Student: The target is a YgjP-like metallopeptidase domain-containing protein from Cyanobacteriota, and the binder is a 68-residue minibinder.

Target sequence: MVESRLIKGQLVELPQYRVRESIKAKHVSLKMTVQGGLEVIIPRGFDQSRIPEILQTKQSWIERTIDRLEAQRQQFETSPALPEQLALRAINQLWEIEYQPTGFSRVTLTEKGKSKLILRGNTNNEELCRALLQEWLTHKAYQRLVPWLWSISQELDLPFHKASIRGQKTLWASCSQQCNISLNYKLLFLPPELVRYVFVHELCHTVHLNHSARFWALVEEKDPTYKAIDKELRKSSHYVPGWLEMPGLKD

Starting design: MLDLSGKTPEEVKKIFREFLKKYPTAREFFEYLKKNGLLLDEDVMNGFFRAMTKEERKEFMEVIEEYD

The predicted pose of the binder on its target:
């Protein structure tokens, strides 16, 4: 693991990297994460002695990516450990969160009216509070997103079998071959137009499971503005608060 | 006890229609589901949503929004 950039913010030499051979890889690719550093993914049989040359040609990408990840890491580390509010843009709700520490070892979560959550008990235990908030979000998502999906399904005449709420790390939603749709509770943080687009996208998978030309033709039929909204969705991870994992949409 | 697991879509629709005889408004149906802890039961709720008409889903959505 190369640490020169993360500690000092200087890149003097090519960074240390890990190599992973992927049977499915057709080209050399680079991935970089805050925790895992630089990973070079190679096809089977690739001449590893060529990796330093490739990294040299990618030096400015590596430098920009290190800077971006370090800025992101600093923002995450300075974020509040526990949230003071939840902005549920998908359903136009703002919830305030009040933490009431007591001597009890457990934490309870209760709603006060339609706009406040009270966490009471061992509120210094961030993991317990985070778990309760995630559970509450999951229930809220099931209550509000699943019926909405059924409504869009009927509007577009794109039936599906059933919907579930999950907390996927990397996906907003998915659709199985049996037309079972899984929705991420984190969709609650997105503007409603992006949520609707996720629904349209997944409902089209009940007809075309792969991202073929026919799939995208159907998406365009159901949402003629899809190119712009899909582009916005790909930039939407910033809506998810830093105290939660950030999902992506799988292609 | 209401258990929709293993039932065909037509069987679920029949069960839903029998429930509407007892709970004819969306509010009454919602209150039944809430009282019996069924609002978060995936099989039950997906089954009922699948059995609902467009108008029934709209009315039920309005009740959900009112209670939320």
């Amino acid at each position: 693991m190369v640490e020169s950039r993360l500690i000092k913010g200087q890149l003097v030499e090519l960074p240390q990297y890990r190599v992973r051979e992927s049977i499915k890889a057709k080209h050399v690719s680079l991935k970089m994460t805050v925790q895992g550093g630089l990973e070079v993914i190679i096809p089977r049989g690739f001449d590893q002695s060529r990796i330093p040359e490739i990294l040299q040609t990618k030096q400015s990408w590596i430098e920009r990516t290190i800077d971006r990840l370090e800025a992101q890491r600093q923002q995450f580390e300075t974020s509040p450990a526990l949230p003071e509010q939840l902005a549920l843009r998908a359903i136009n709700q703002l919830w305030e969160i009040e933490y009431q520490p007591t001597g009890f070892s457990r934490v309870t979560l209760t709603e006060k009216g339609k706009s406040k959550l009270i966490l009471r008990g061992n509120t210094n235990n961030e993991e317990l509070c985070r778990a309760l908030l995630q559970e509450w979000l999951t229930h809220k998502a099931y209550q509000r997103l699943v019926p909405w999906l059924w409504s869009i399904s009927q509007e577009l005449d794109l039936p599906f079998h059933k919907a579930s709420i999950r907390g996927q790390k990397t996906l907003w939603a998915s659709c199985s071959q049996q037309c079972n749709i899984s929705l991420n509770y984190k969709l609650l943080f997105l503007p409603p137009e992006l949520v609707r687009y996720v629904f349209v996208h997944e409902l089209c998978h009940t007809v075309h499971l792969n991202h073929s030309a026919r799939f995208w033709a159907l998406v365009e039929e159901k949402d003629p503005t899809y190119k712009a909204i899909d582009k916005e969705l790909r930039k939407s991870s910033h809506y998810v608060p830093g105290w939660l994992e950030m999902p992506g949409l799988k292609d | 006890m209401l258990d929709l697991s293993g039932k065909t879509p037509e069987e679920v629709k029949k069960i839903f229609r029998e429930f509407l005889k007892k709970y004819p408004t969306a509010r009454e149906f919602f209150e039944y589901l809430k009282k019996n802890g069924l609002l978060l039961d995936e099989d039950v709720m997906n089954g009922f949503f699948r059995a609902m008409t467009k108008e029934e889903r709209k009315e039920f959505m309005e009740v959900i929004e009112e209670y939320d």

How does this design sit on the target?

Tutor: Every structure and binding effect we discuss is inferred by computation, not observed in an experiment. The binder lays its third and fourth helices against the target helix that carries Y142, P147, W150 and Q154. In the middle, binder F49 rests on P147 and W150, while binder N46 hydrogen-bonds to W150 and to the backbone of A163 in a nearby target strand. Toward the edges, binder E42, D43 and D68 form salt bridges with basic target residues.

Student: Call that design the reference until a candidate improves on it. What about M45W with F49Y? Binder M45 lies against target Y142, and F49 against P147 and W150.

Tutor: The pair is predicted to be strongly deleterious. The binder has no reliable placement, so there are no new contacts to interpret. A bulky tryptophan may crowd the space beside Y142, but this candidate cannot separate the two edits.

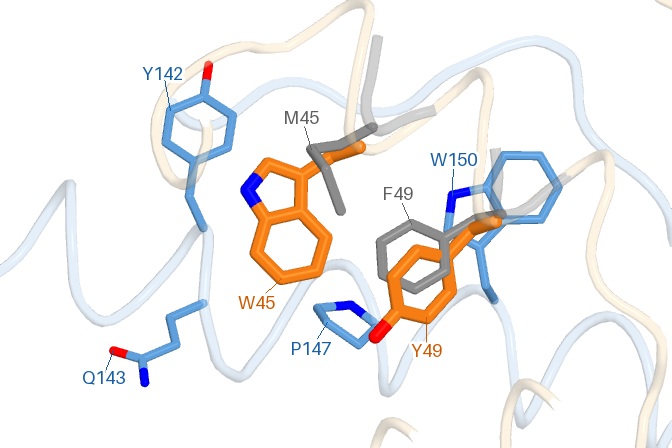
Binder edits M45W and F49Y near target Y142, P147 and W150, with old side chains in gray, new ones in orange and target residues in blue. Dashes in these pictures mark polar contacts in a single prediction; the discussion ignores those that don't recur across predictions.

Student: What does D68T do? The binder's terminal aspartate hydrogen-bonds to target Q93 and forms salt bridges with K140 and R144.

Tutor: It is predicted to be strongly beneficial, and this candidate becomes the reference. T68 uses its backbone to hydrogen-bond with Q93 and K140, and it leans on target Q143. Its salt bridges are gone, as is the contact between binder M45 and target Y142. A small, neutral side chain may let the chain end settle better, even among positive charges.

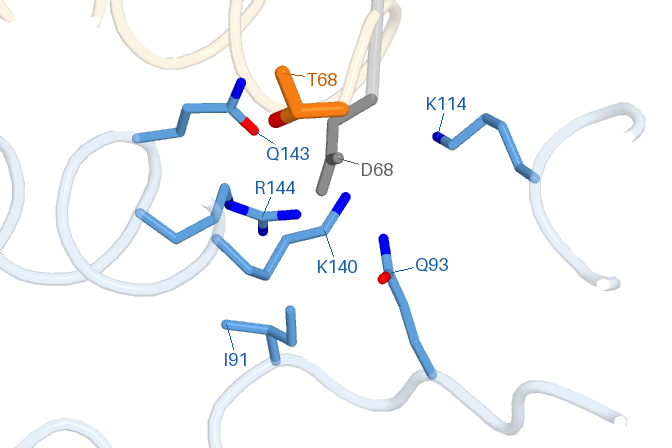
Binder edit D68T among target Q93, K140, Q143 and R144.

Student: With T68 in place, what about E42S and N46E? Binder E42 hydrogen-bonds to target S164, and N46 to W150 and the A163 backbone.

Tutor: Together they are predicted to be strongly deleterious, leaving no trustworthy binding arrangement. Asparagine can both donate and accept hydrogen bonds, whereas glutamate is longer and normally only accepts. That could break the link between target helix and strand, though shortening residue 42 may also matter.

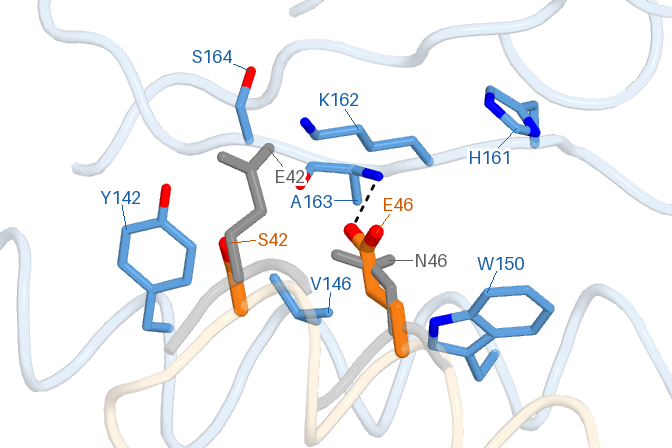
Binder edits E42S and N46E beside target W150, K162, A163 and S164.

Student: How about F49T with R57A? Binder F49 covers target P147 and W150, and R57 hydrogen-bonds to Q154.

Tutor: The prediction is strongly deleterious. T49 contacts W150 and hydrogen-bonds to it but no longer reaches P147, and A57 only grazes Q154. Binder N46 stops packing against W150, while the backbone of binder M52 gains a bond to Q154. The new hydrogen bonds apparently cannot replace what the two larger side chains supply.

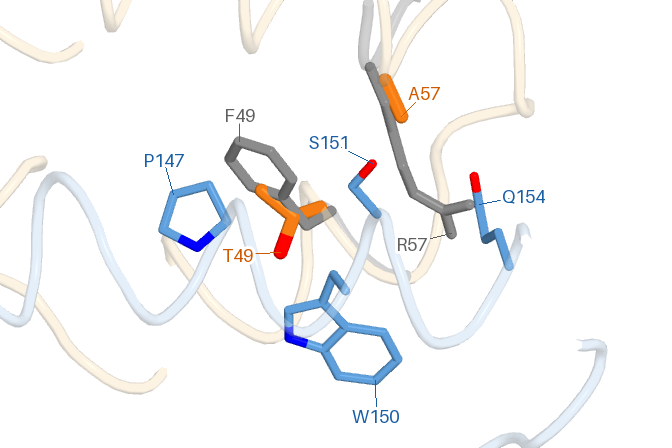
Binder edits F49T and R57A facing target P147, W150 and Q154.

Student: And N46E with R50E? Both original binder residues touch target W150 and hydrogen-bond to the target backbone, N46 at A163 and R50 at H161.

Tutor: This combination is predicted to be highly deleterious, and where the binder would sit is uncertain. Glutamates cannot donate hydrogen bonds to backbone carbonyls, and two of them a helical turn apart may repel each other. Neither edit can be blamed alone.

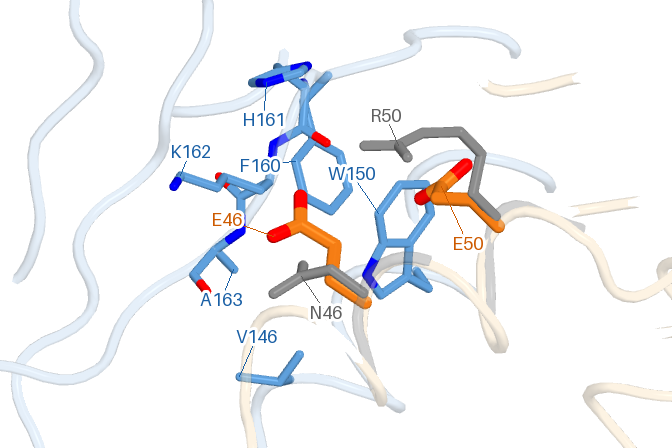
Binder edits N46E and R50E, overlaid on the earlier design's pose, near target W150, H161 and A163.

Student: What happens with L20R and R57H? Binder L20, in the first helix, has no lasting contact with the target, while R57 bonds to target Q154.

Tutor: They are predicted to be beneficial, so both enter the reference. R20 also stays off the interface. H57 keeps the Q154 hydrogen bond and adds packing against target W150. Elsewhere, binder L40 gains contact with target Y142, and the binder's M52 backbone bonds to Q154. A compact ring beside the tryptophan is a plausible reason, though R20 could contribute indirectly.

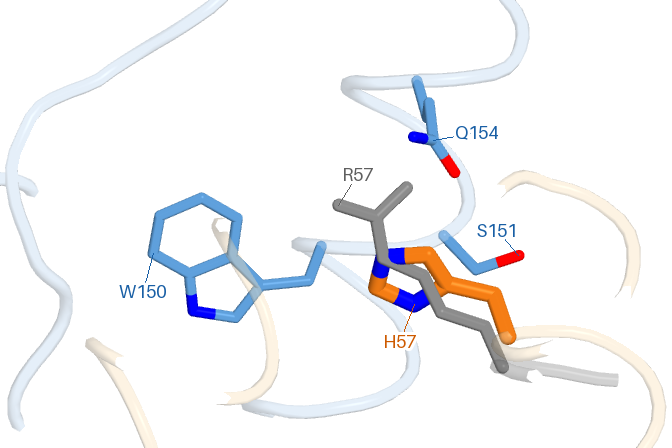
Binder edit R57H next to target W150, S151 and Q154.

Student: From there, what about L40R with F49Y? Binder L40 sits in a loop against target H139 and Y142, and F49 now touches V146, P147 and W150.

Tutor: The predicted effect is beneficial, and both edits are carried forward. Y49 covers the same nonpolar patch, while R40 touches only H139. Binder E42 loses its packing on target S164, and H57 its hydrogen bond to Q154, so the contacts do not explain the gain. Tyrosine evidently fits here, which casts suspicion on M45W in the first candidate, although the surrounding sequence differs.

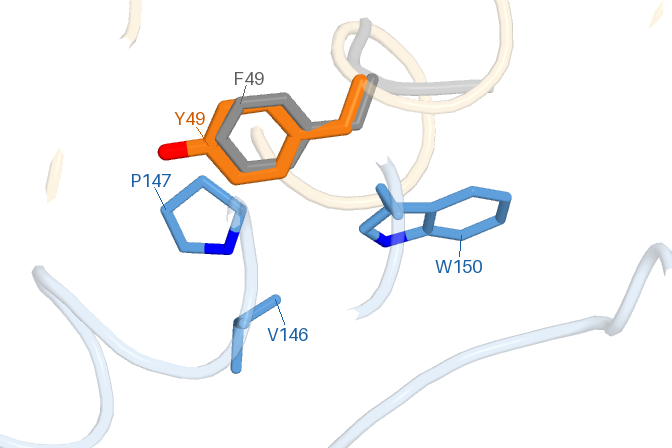
Binder edit F49Y against target V146, P147 and W150.

Student: Binder M61, in the fourth helix, rests on target P147 and W148. What does M61A do?

Tutor: It is predicted to be neutral, so the reference keeps methionine. A61 has no persistent contact with the target, which suggests that this packing contributes little.

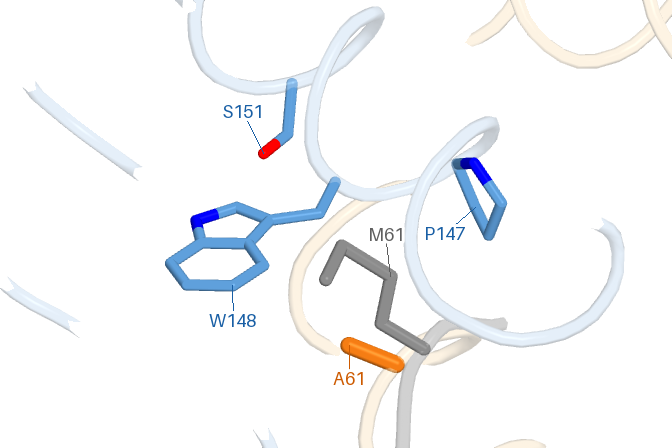
Binder edit M61A near target P147, W148 and S151.

Student: And D43E? Binder D43, in the third helix, forms a salt bridge with target K162.

Tutor: The prediction is again neutral, and D43 stays. The longer glutamate loses the salt bridge, while binder E42 regains contact with target S164. Either the changes offset each other or the bridge is worth little, as is common for charge pairs exposed to water.

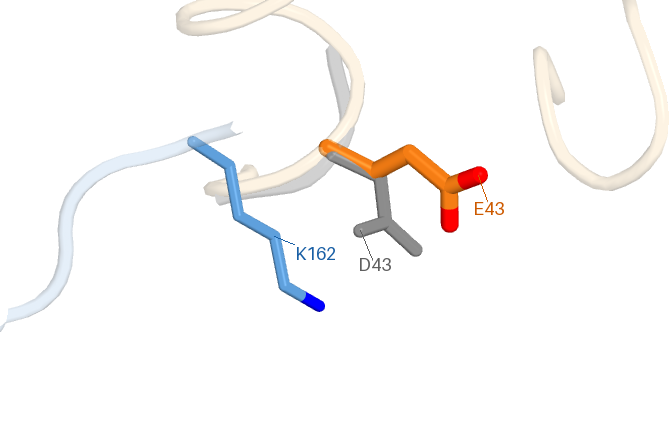
Binder edit D43E beside target K162.

Student: What about Y49L with K54L? Binder Y49 covers target V146, P147 and W150, while K54 lies against Q154 and bonds to it through its own backbone.

Tutor: These edits are predicted to be strongly deleterious, and no dependable pose emerges. Leucine is hydrophobic but lacks a broad, flat ring, so it may fit the patch poorly. Removing the charge at 54 could add to the cost.

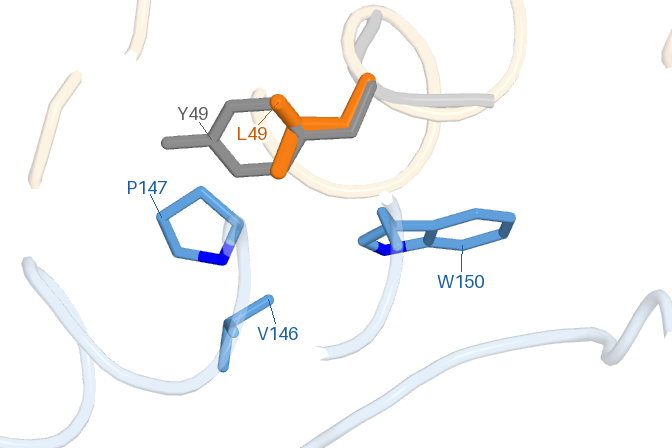
Binder edit Y49L, overlaid on the earlier design's pose, with target V146, P147 and W150.

Student: What if only that tyrosine on the V146, P147 and W150 patch changes, as in Y49E?

Tutor: That alone is predicted to be strongly deleterious. E49 still touches target P147 and W150 but loses V146, and binder K54 loses its backbone bond to Q154. Position 49 therefore matters in its own right, probably because a carboxylate covers less of the nonpolar surface and is costly to shield from water.

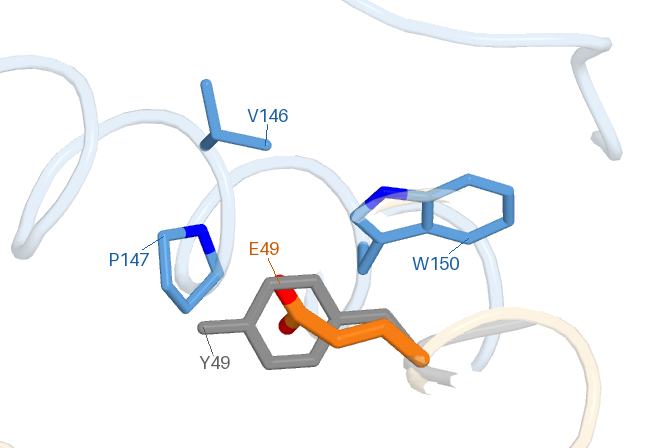
Binder edit Y49E facing target V146, P147 and W150.

Student: How do K54Q and T68R fare? Binder K54 contacts target Q154, while T68 touches Q143 and bonds through its backbone to Q93 and K140.

Tutor: A strongly deleterious effect is predicted, with no convincing placement of the binder. A long, positive arginine may suit the basic surroundings of the terminus poorly, but its share cannot be told from that of K54Q here.

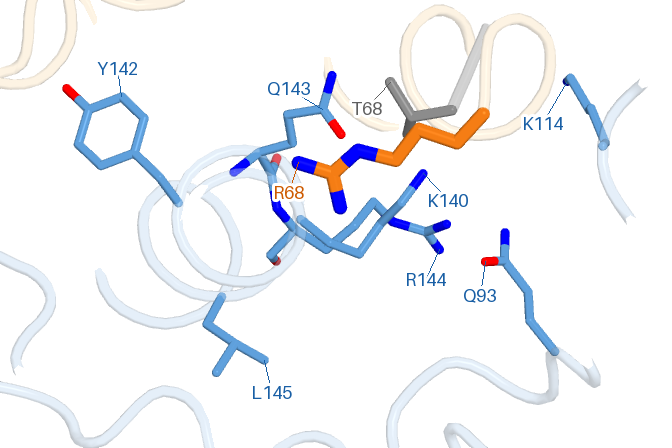
Binder edit T68R, overlaid on the earlier design's pose, among target Q93, K114, K140 and R144.

Student: Binder L39, in the loop before the third helix, only brushes target Y142. What about L39Y?

Tutor: It is predicted to be neutral and is not kept. Y39 bonds through its backbone to Y142, packs against target Q143 and hydrogen-bonds to that residue's backbone. These added bonds may merely replace ones made with water.

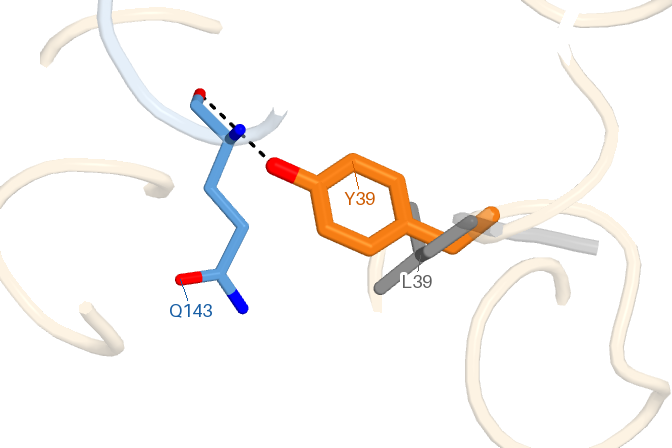
Binder edit L39Y next to target Q143.

Student: And Y49M with K54H, replacing the binder's ring on target V146, P147 and W150 and its lysine against Q154?

Tutor: The pair is predicted to be highly deleterious, and the binder cannot be positioned with any certainty. Flexible methionine may be a poor substitute for a rigid ring. Still, every candidate with an edit at 54 has lost its pose, so K54H may share responsibility.

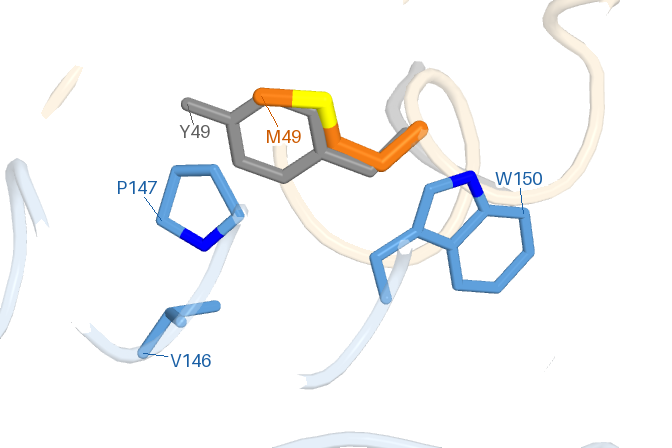
Binder edit Y49M near target V146, P147 and W150.

Student: What does T68R do by itself, given the threonine's contacts with target Q93, K140 and Q143?

Tutor: It is predicted to be deleterious, though less so than with K54Q, suggesting that K54Q has its own cost. R68 keeps the backbone bond to K140, lies against target Q93 and K114, and bonds to the K114 backbone. Binder E65 also gains a salt bridge with target R144. However, the Q93 hydrogen bond and Q143 packing disappear. Those losses, or the extra positive charge near lysines, may outweigh the gains.

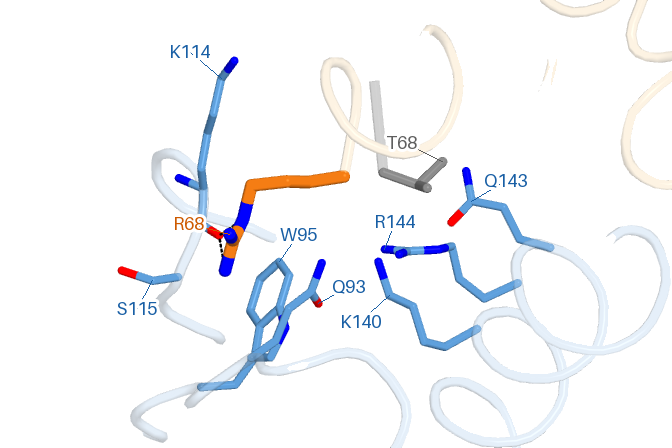
Binder edit T68R among target Q93, K114, K140 and Q143.

Student: What about Y49F with I64T? Binder Y49 sits on target V146, P147 and W150, and I64, in the fourth helix, also touches P147.

Tutor: The predicted effect is deleterious, so the reference stands. F49 retains the tyrosine's contacts, but T64 leaves P147 and only skims target Q143 and R144. Lost hydrophobic packing at 64 is a reasonable explanation, although removing the tyrosine hydroxyl may count too.

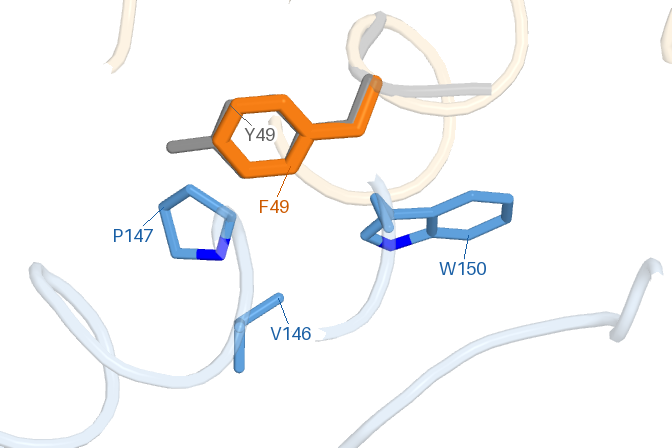
Binder edit Y49F against target V146, P147 and W150.

Student: Which design comes out best overall?

Tutor: The one carrying L20R, L40R, F49Y, R57H and D68T. Together these edits are predicted to be strongly beneficial relative to the start, and the interface is modelled with confidence.

Final design: MLDLSGKTPEEVKKIFREFRKKYPTAREFFEYLKKNGLLRDEDVMNGFYRAMTKEEHKEFMEVIEEYT

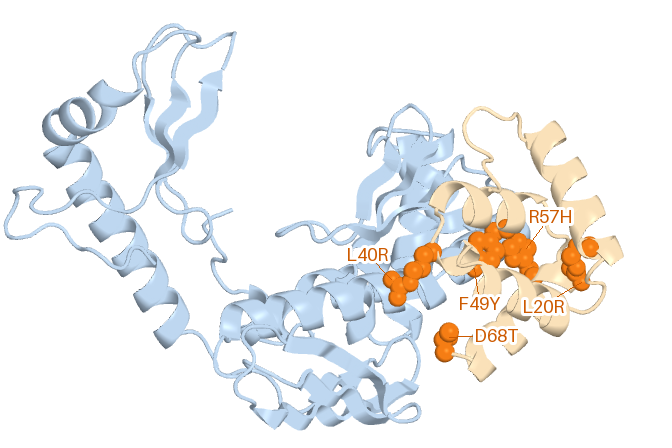
The whole final complex, with the target in pale blue, the binder in pale orange and side chains that differ from the start as orange spheres.

Student: So what does this target want from a binder?

Tutor: The predictions favor an aromatic ring at binder position 49, tyrosine or phenylalanine, over target V146, P147 and W150. Around it, they favor keeping N46 and R50, which touch W150 and hydrogen-bond to target A163 and H161, along with K54 and H57 against target Q154 and a hydrophobic I64 on P147. The evidence for those surrounding positions comes from paired edits, so each is less certain. The clearest single gain is a small, neutral threonine at 68, whose backbone bonds to target Q93 and K140.

They disfavor small, aliphatic or acidic replacements at 49, though only glutamate appears there alone, and they prefer threonine to either aspartate or arginine at 68. Candidates with tryptophan at 45, glutamate at 46 or a replacement for K54 also fare poorly. Positions 39, 43 and 61 tolerate the edits tried, so the predictions favor preserving the fit around target P147 and W150 over simply adding contacts at the edges.